# Recognition of a helical face on KhpA

A tyrosine is the lone aromatic residue in the site considered here on KhpA, a bacterial RNA-binding protein. Beside it stretches a helical surface of aliphatic side chains, edged with acidic and basic groups. The binder is a 72-residue miniprotein that begins with its second and third helices laid across this surface. All structures and binding outcomes here are computer predictions, not measurements.

Target sequence: MSDVLELISYIVVNLVDHPEAVQIQKLERDGEEVYRLSVHADDLGQVIGKGGQTARAVRALLQAVGAKRNRYYGFEIAEENQ

Starting binder sequence: SNPLKEALAVLEIPDIQGHIATLASAIAKKKKERGLPGDEAEKRRIAQRIVDIKKGILTQIVKEQAEEAANQ

A model of the two together, with the target as the first chain:
Amino acid sequence: MSDVLELISYIVVNLVDHPEAVQIQKLERDGEEVYRLSVHADDLGQVIGKGGQTARAVRALLQAVGAKRNRYYGFEIAEENQ
Amino acid sequence: SNPLKEALAVLEIPDIQGHIATLASAIAKKKKERGLPGDEAEKRRIAQRIVDIKKGILTQIVKEQAEEAANQ
């Protein structure tokens, strides 16, 4: 069954050179569900995209999903990955 | 009418298609850099996969909301 983790995972794993380093944490902040992505440092540019275009597209998908529940799904990219 | 189908239609946001195309293009470009198929047909398959996952999530939300209403 599909979930938000599957959506983010599919997109990110297909963009990066180091899929084994991909981690997605589900966090709750102020009634919002935030998905925090960690990737290999060499892959940060790929998940952010030129001008932030890729990250913005992921956020838009999460907002579309959350609108039905009157919730905001956050998306953030951690720069601290070993 | 099919209530599930109507709920999916309501959840379609006009600008989301452009964002899906952006993601599909980025993935297809990466595949092409790796020597894999990354043509327009592959881009459409990737976009369709993203659409399918999104639709699955939305279908589950509608199902949960219907079950909650039935329990009231």
């Amino acid at each position: 069954m599909s979930d938000v983790l599957e959506l983010i995972s599919y997109i990110v794993v297909n963009l990066v050179d180091h899929p084994e380093a991909v981690q997605i944490q589900k966090l709750e902040r102020d009634g919002e569900e935030v998905y925090r992505l960690s990737v290999h440092a060499d892959d940060l540019g790929q998940v952010i995209g030129k001008g932030g275009q890729t990250a913005r597209a992921v956020r838009a998908l999460l907002q579309a999903v959350g609108a039905k529940r009157n919730r905001y799904y956050g998306f953030e990219i951690a720069e601290e990955n070993q | 009418s099919n209530p599930l189908k109507e709920a999916l239609a309501v959840l379609e946001i006009p600008d989301i298609q452009g964002h899906i195309a952006t993601l599909a293009s980025a993935i297809a470009k990466k595949k092409k850099e790796r020597g894999l198929p990354g043509d327009e047909a592959e881009k459409r398959r990737i976009a369709q996969r993203i659409v399918d996952i999104k639709k699955g999530i939305l279908t589950q939300i509608v199902k949960e909301q219907a079950e909650e209403a039935a329990n009231q």

Each trial mutates the parent sequence, meaning the best binder so far, and is compared with it. KhpA residues are marked as the target's; all others belong to the binder.

## Helix 2 and the aliphatic surface

Trial 1 is I16V+I20L, for which predicted binding is lower. In the parent sequence, I16 rests against target A60 and L61, and I20 against the same leucine. The shorter valine only grazes target L61 and A64, and L20 scarcely reaches target L61. Reach and shape seem to matter as well as hydrophobicity, although the two mutations cannot be separated.

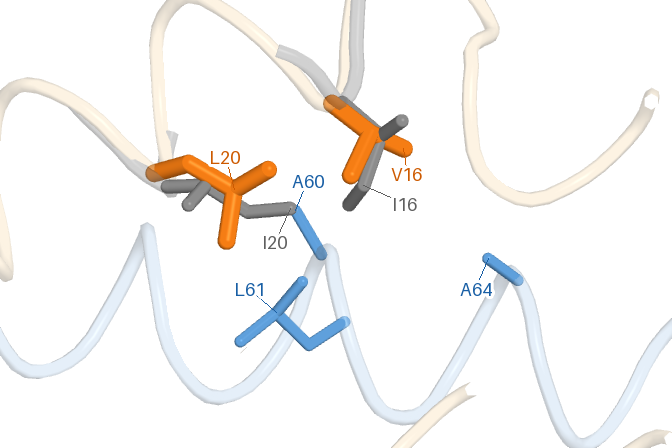
I16V+I20L, with old side chains in gray, new ones in orange, and target A60, L61 and A64 in blue. Here and below, any dashes link polar atoms that lie close in one sampled model; the discussion ignores those that don't recur across predictions.

According to the structural model, L23R+A26W+I61W in trial 2 greatly decreases binding. L23 normally nestles among target I11, T54, A57 and L61, A26 brushes target L15, and I61 on helix 3 lies against target R69. The variant cannot be placed reliably. Burying a charge at position 23 is a plausible cause, but either bulky tryptophan could contribute.

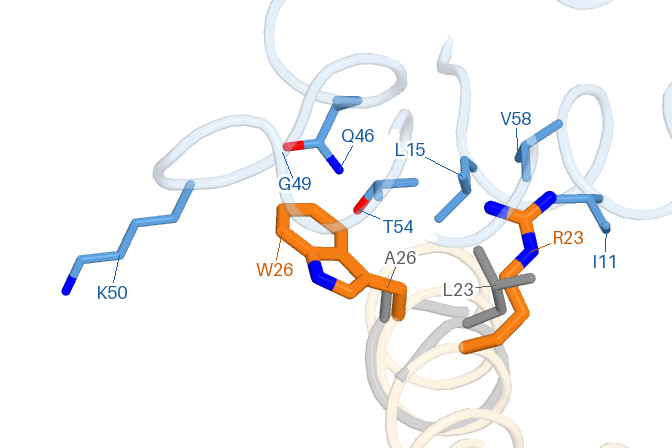
L23R+A26W overlaid on the parent's pose, near target I11, L15, Q46, T54 and V58.

## Helix 3 and the tyrosine patch

In silico, the affinity of I46M+I53N+I57R in trial 3 declines relative to the parent sequence. I46 and I53 flank target Y10, while I57 covers target S2, D3, V4, L7 and V65. None of the replacements holds a steady contact, and the binder shifts, bringing helix 1 against target A64, K68 and R69. The isoleucine stripe probably keeps helix 3 in register.

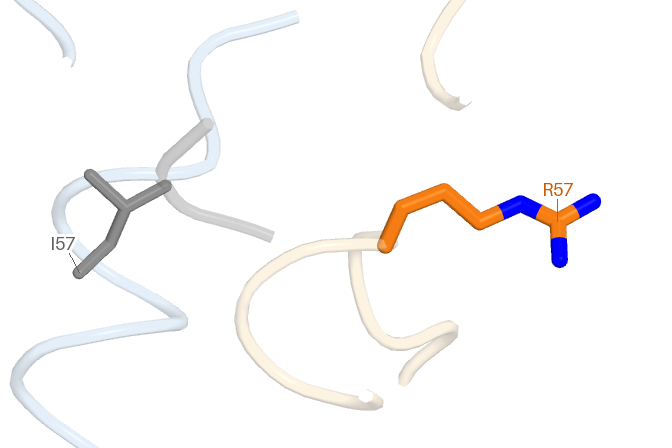
I57R, with the parent binder overlaid on the variant's pose.

Under R49E+I53V, trial 4, the interface is expected to become much weaker. R49 pairs with target E6 and leans on target Y10; glutamate hydrogen-bonds to the tyrosine but gives up the salt bridge. Valine keeps I53's contact with target L7 while losing target E6 and Y10. A new hydrogen bond apparently cannot repay the reversed charge and thinner packing.

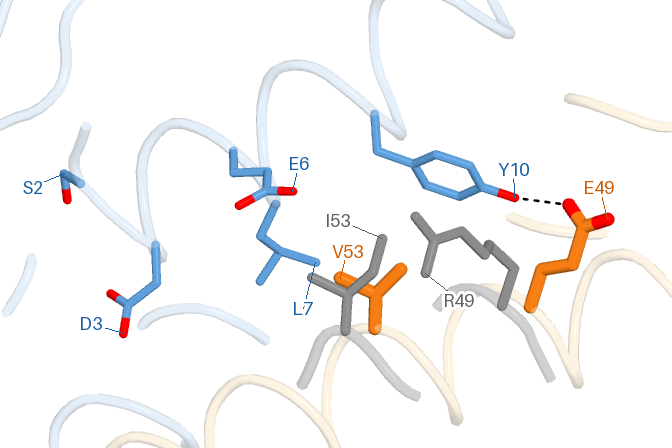
R49E+I53V beside target S2, D3, E6, L7 and Y10.

For L23R+R49V+Q65M in trial 5, computed binding is far lower. No dependable pose emerges. The mutations put a charge in L23's nonpolar seat, remove the partner of target E6, and replace the glutamine that hydrogen-bonds to the backbone of target K68. Suspicion falls on L23R again, though it is not tested alone.

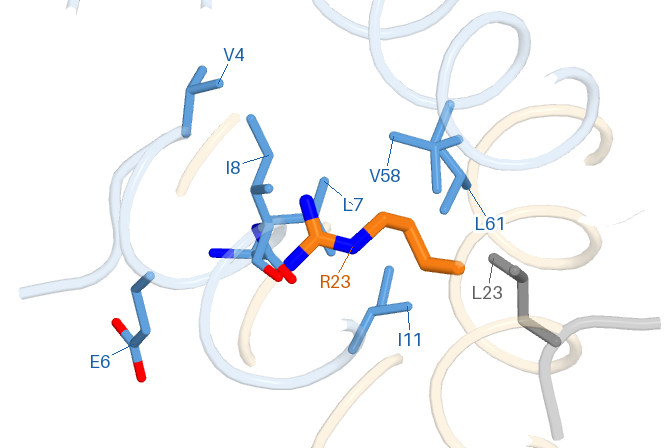
L23R overlaid on the parent's pose, near target L7, I11, V58 and L61.

## The ends of the site and their backbone hydrogen bonds

The structural model indicates that R34K+I57M, trial 6, decreases binding. On helix 2, lysine preserves R34's hydrogen bond to the backbone of target V16. Methionine retains most of I57's neighbors but loses target S2, and I50 parts from target I11. These modest changes may reflect a poorer seat for helix 3, but neither mutation is isolated.

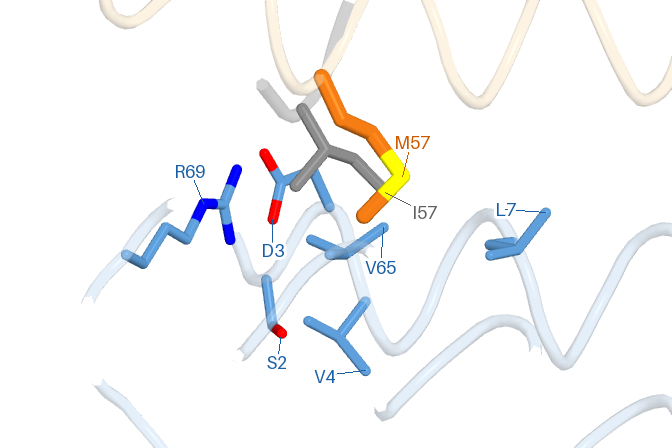
I57M among target S2, D3, V4, L7, V65 and R69.

Trial 7 makes R34K+I57M+Q65L, and in silico its affinity falls far below that of the parent sequence. Only Q65L distinguishes it from trial 6, so the additional loss traces to that mutation. Leucine has no amide to offer the backbone of target K68 and makes no lasting contact. E64's salt bridge to target R69 also disappears, although M57 gains a backbone hydrogen bond to that arginine.

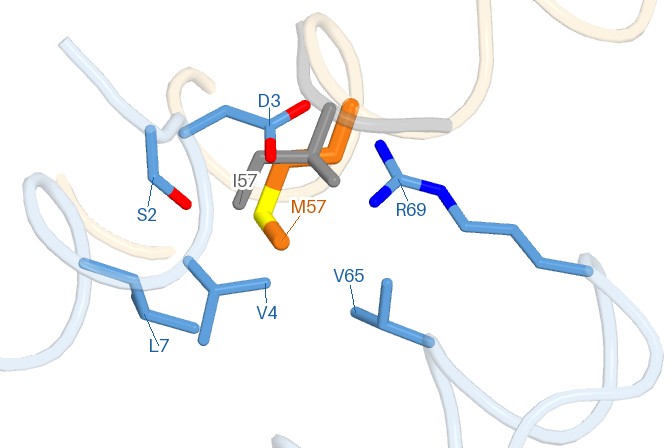
I57M in trial 7, with target S2, D3, V4, L7, V65 and R69.

With P3G+I16M in trial 8, the interface is predicted to become stronger. Position 3, on helix 1, has no stable contact as proline or glycine, and M16 lies against target A60 and L61 just as isoleucine does. The contacts do not explain the gain. Both mutations are carried into the parent sequence.

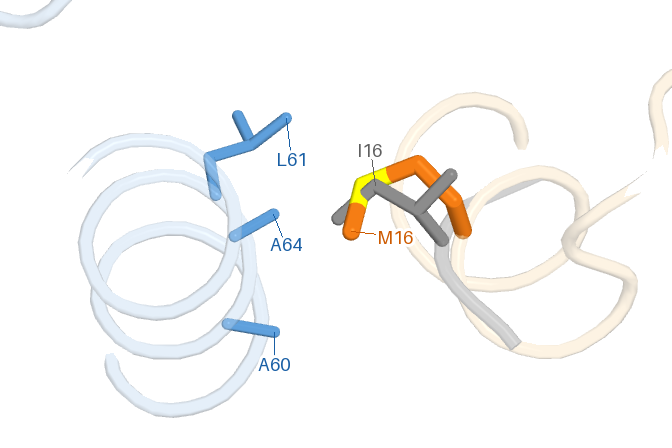
I16M beside target A60, L61 and A64.

For M16I+I57M+Q65L, trial 9, modelled binding is much lower. The restored isoleucine touches target L61 but not A60, and M57 again misses target S2. As in trial 7, the hydrogen bond to target K68 and E64's salt bridge to target R69 both vanish, suggesting that I57M+Q65L loosens the end of helix 3.

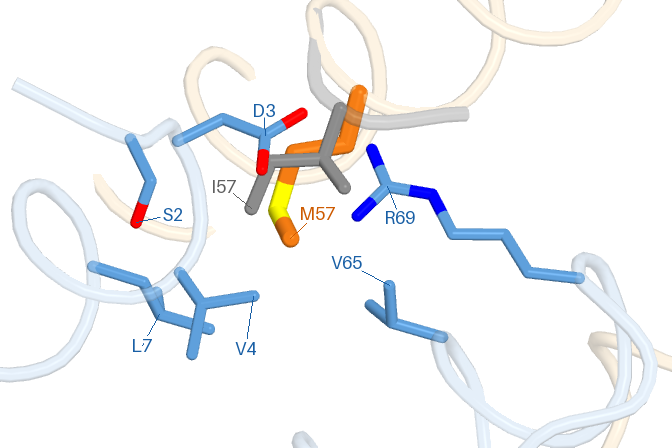
I57M in trial 9, with target S2, D3, V4, L7, V65 and R69.

## The basic rim and neighboring leucines

According to the structural model, I27L+I57T+E64D in trial 10 sharply decreases binding. L27 keeps isoleucine's contacts with target N14 and L15. The small, polar T57, however, leaves the patch around target L7 and V65, and D64 does not reach target R69. New contacts elsewhere, including I50 with target L61, apparently fail to compensate.

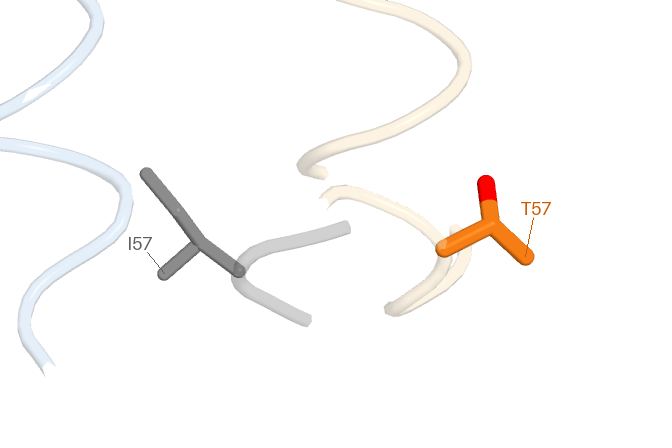
I57T, with the parent binder overlaid on the variant's pose.

In trial 11, the computed affinity of M16I+K54L+E64K improves over the parent sequence. Where K54 meets only target L61, leucine spans target L7 and L61, plausibly a better match for this nonpolar surface. Position 16 moves from target A60 and L61 to target A64, and A7 gains target K68. K64 loses the salt bridge to target R69, which therefore appears dispensable. No mutation can take sole credit, and all three enter the parent sequence.

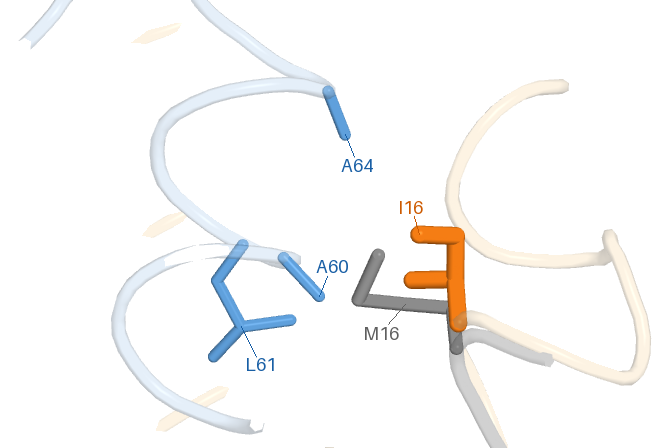
M16I beside target A60, L61 and A64.

Under L58K+Q65N, trial 12, the interface is expected to weaken greatly. L58 sits against target V65 and K68, whereas lysine brings its positive charge close to that of target K68, probably causing repulsion. Asparagine keeps Q65's amide but is one carbon shorter, and the hydrogen bond to the target backbone is lost.

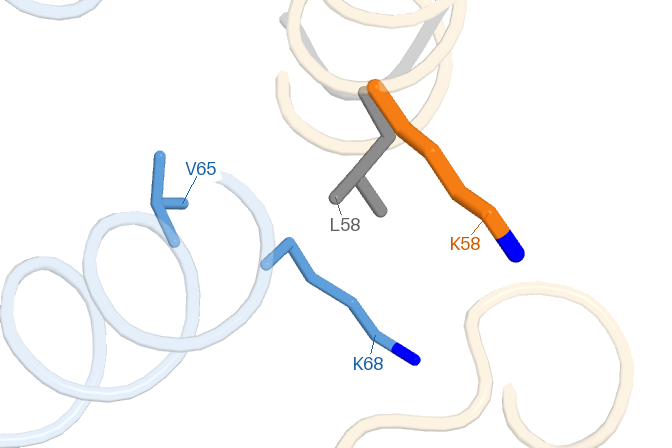
L58K beside target V65 and K68.

For I46L+L54E+I61V in trial 13, predicted binding is far lower. The parent sequence sets I46 on target Y10, L54 on target L7 and L61, and I61 on target V65, K68 and R69. The variant has no trustworthy placement. A carboxylate between the target's leucines seems the likeliest problem, since the other mutations are conservative.

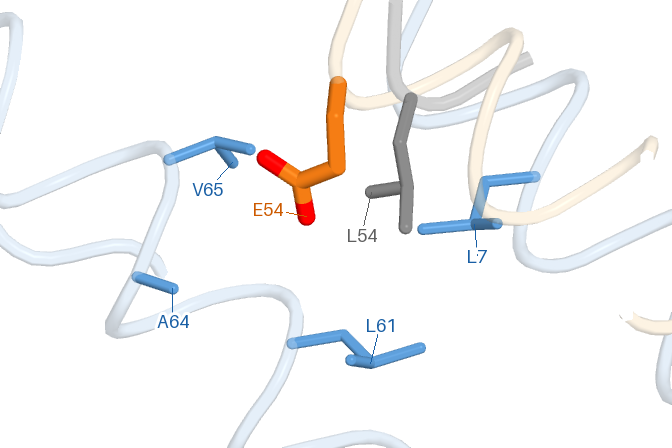
L54E overlaid on the parent's pose, near target L7, L61, A64 and V65.

The structural model finds that I16V+L58A, trial 14, decreases binding. Valine gives up I16's contact with target A64 and only skims target L61, while alanine lacks L58's reach to target V65 and K68. A7, I20 and I46 also lose contacts. Both replacements are nonpolar, so lost volume is a reasonable explanation.

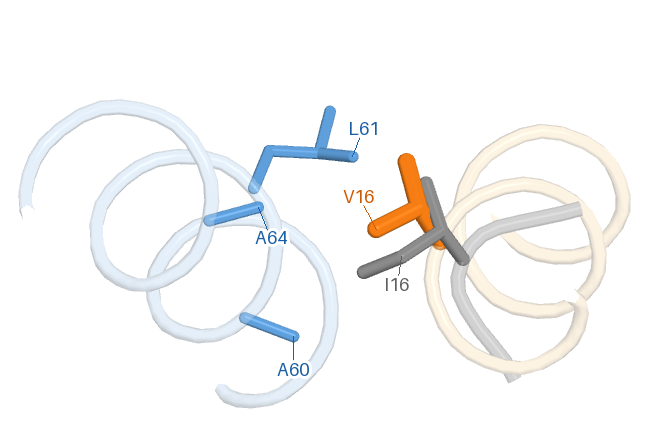
I16V beside target A60, L61 and A64.

## The flanks of the hydrophobic core

In silico, H19Y+I50D in trial 15 has much less affinity than the parent sequence. Tyrosine keeps H19's contacts with target A57 and A60 and adds target L61. Aspartate trades I50's packing against target Y10 for a hydrogen bond. The binder shifts, and R49's salt bridge to target E6 breaks. As in trial 4, an acidic group seems ill suited to the tyrosine patch.

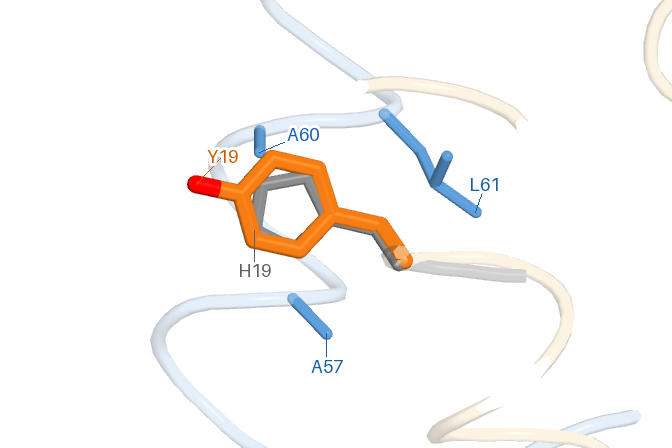
H19Y beside target A57, A60 and L61.

Under E12L+T22I, trial 16, the modelled interface becomes neither appreciably stronger nor weaker. Position 12 on helix 1 makes no persistent contact in either form, and isoleucine keeps T22's contact with target Q53 while losing target A57. These peripheral positions appear tolerant. The parent sequence is retained.

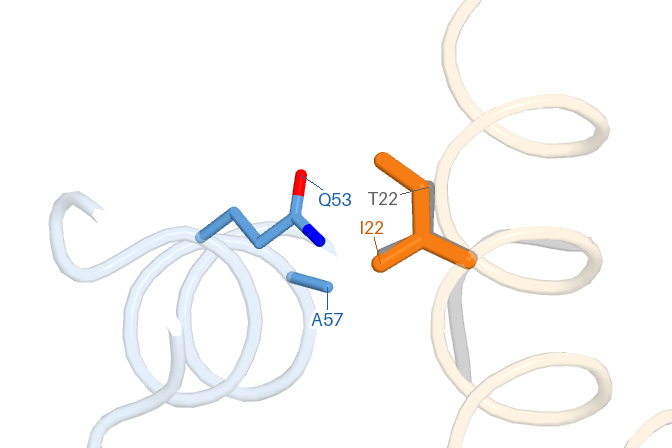
T22I beside target Q53 and A57.

For L23Q+K30E+L54I in trial 17, computed binding is much lower. No convincing complex forms, so only the old contacts offer clues. Glutamine brings polarity to L23's seat among target I11, V58 and L61; glutamate reverses the charge that pairs with target D17; and isoleucine changes the branching beside target L7. Any of these could contribute.

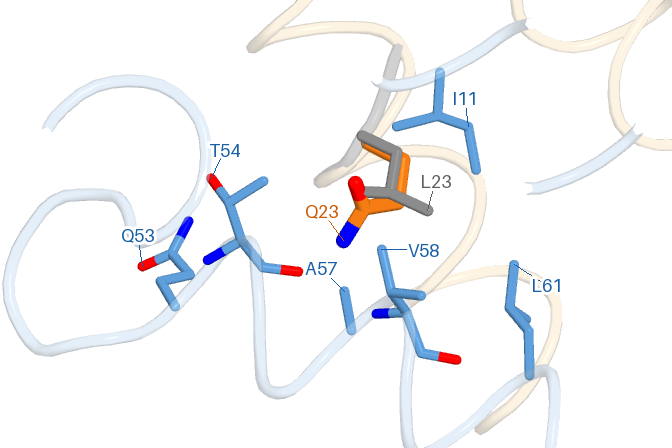
L23Q overlaid on the parent's pose, near target I11, T54, A57, V58 and L61.

According to the structural model, A7G+H19Q+K30P in trial 18 greatly decreases binding. Q19 preserves histidine's contacts with target A57 and A60, but G7 leaves target K68, and P30 loses both target L15 and the salt bridge to target D17. Proline may also distort helix 2: the pose moves, and R34 releases the backbone of target V16.

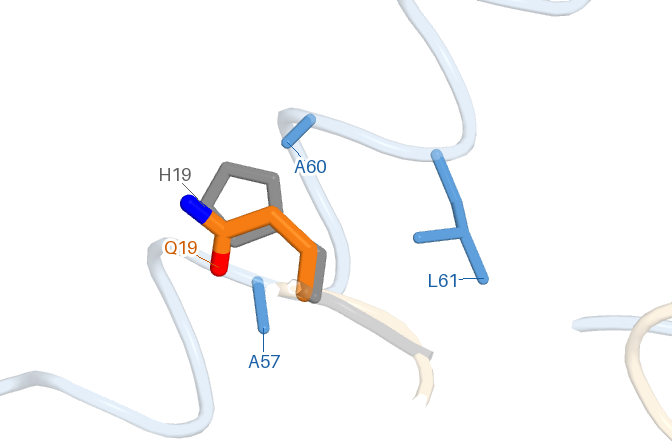
H19Q beside target A57, A60 and L61.

## The whole interface

The best design is that of trial 11. It differs from the start by P3G+K54L+E64K, position 16 having returned to isoleucine. Its interface is modelled with confidence, and its predicted binding is far better than the starting binder's.

Final binder sequence: SNGLKEALAVLEIPDIQGHIATLASAIAKKKKERGLPGDEAEKRRIAQRIVDILKGILTQIVKKQAEEAANQ

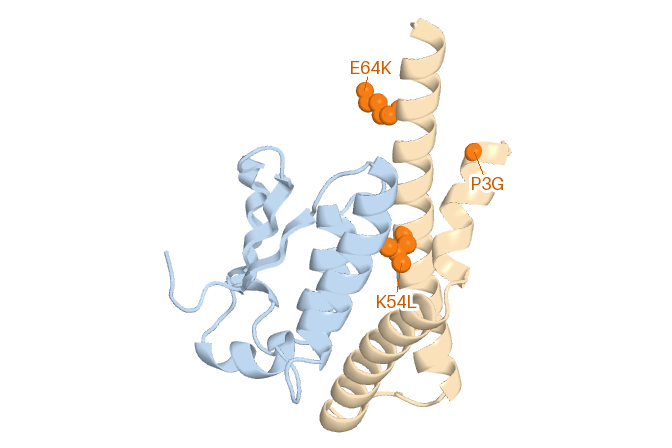
The final complex, with the target pale blue, the binder pale orange and the side chains that differ from the start as orange spheres.

The predictions favor a broad aliphatic face. L23 sits among target I11, V58 and L61, supported by I16 and I20. I46, I50 and I53 surround target Y10, while L54, I57, L58 and I61 cover the surface from target L7 and L61 to target V65 and K68. Around this core, they favor positive charges at positions 49 and 30 opposite target E6 and D17, and long hydrogen-bond donors, R34 and Q65, at the backbone of target V16 and K68. Positions 12 and 22 appear permissive, and position 64 need not be acidic.

Because the mutations come in groups, most single-position rules remain inferences. With that caution, the predictions argue against polar or charged residues at 23 and 57, acidic ones at 49, 50 and 54, lysine at 58, and proline within helix 2. They also disfavor methionine at 57, leucine at 65, and shorter side chains at 16, 53, 58 and 65.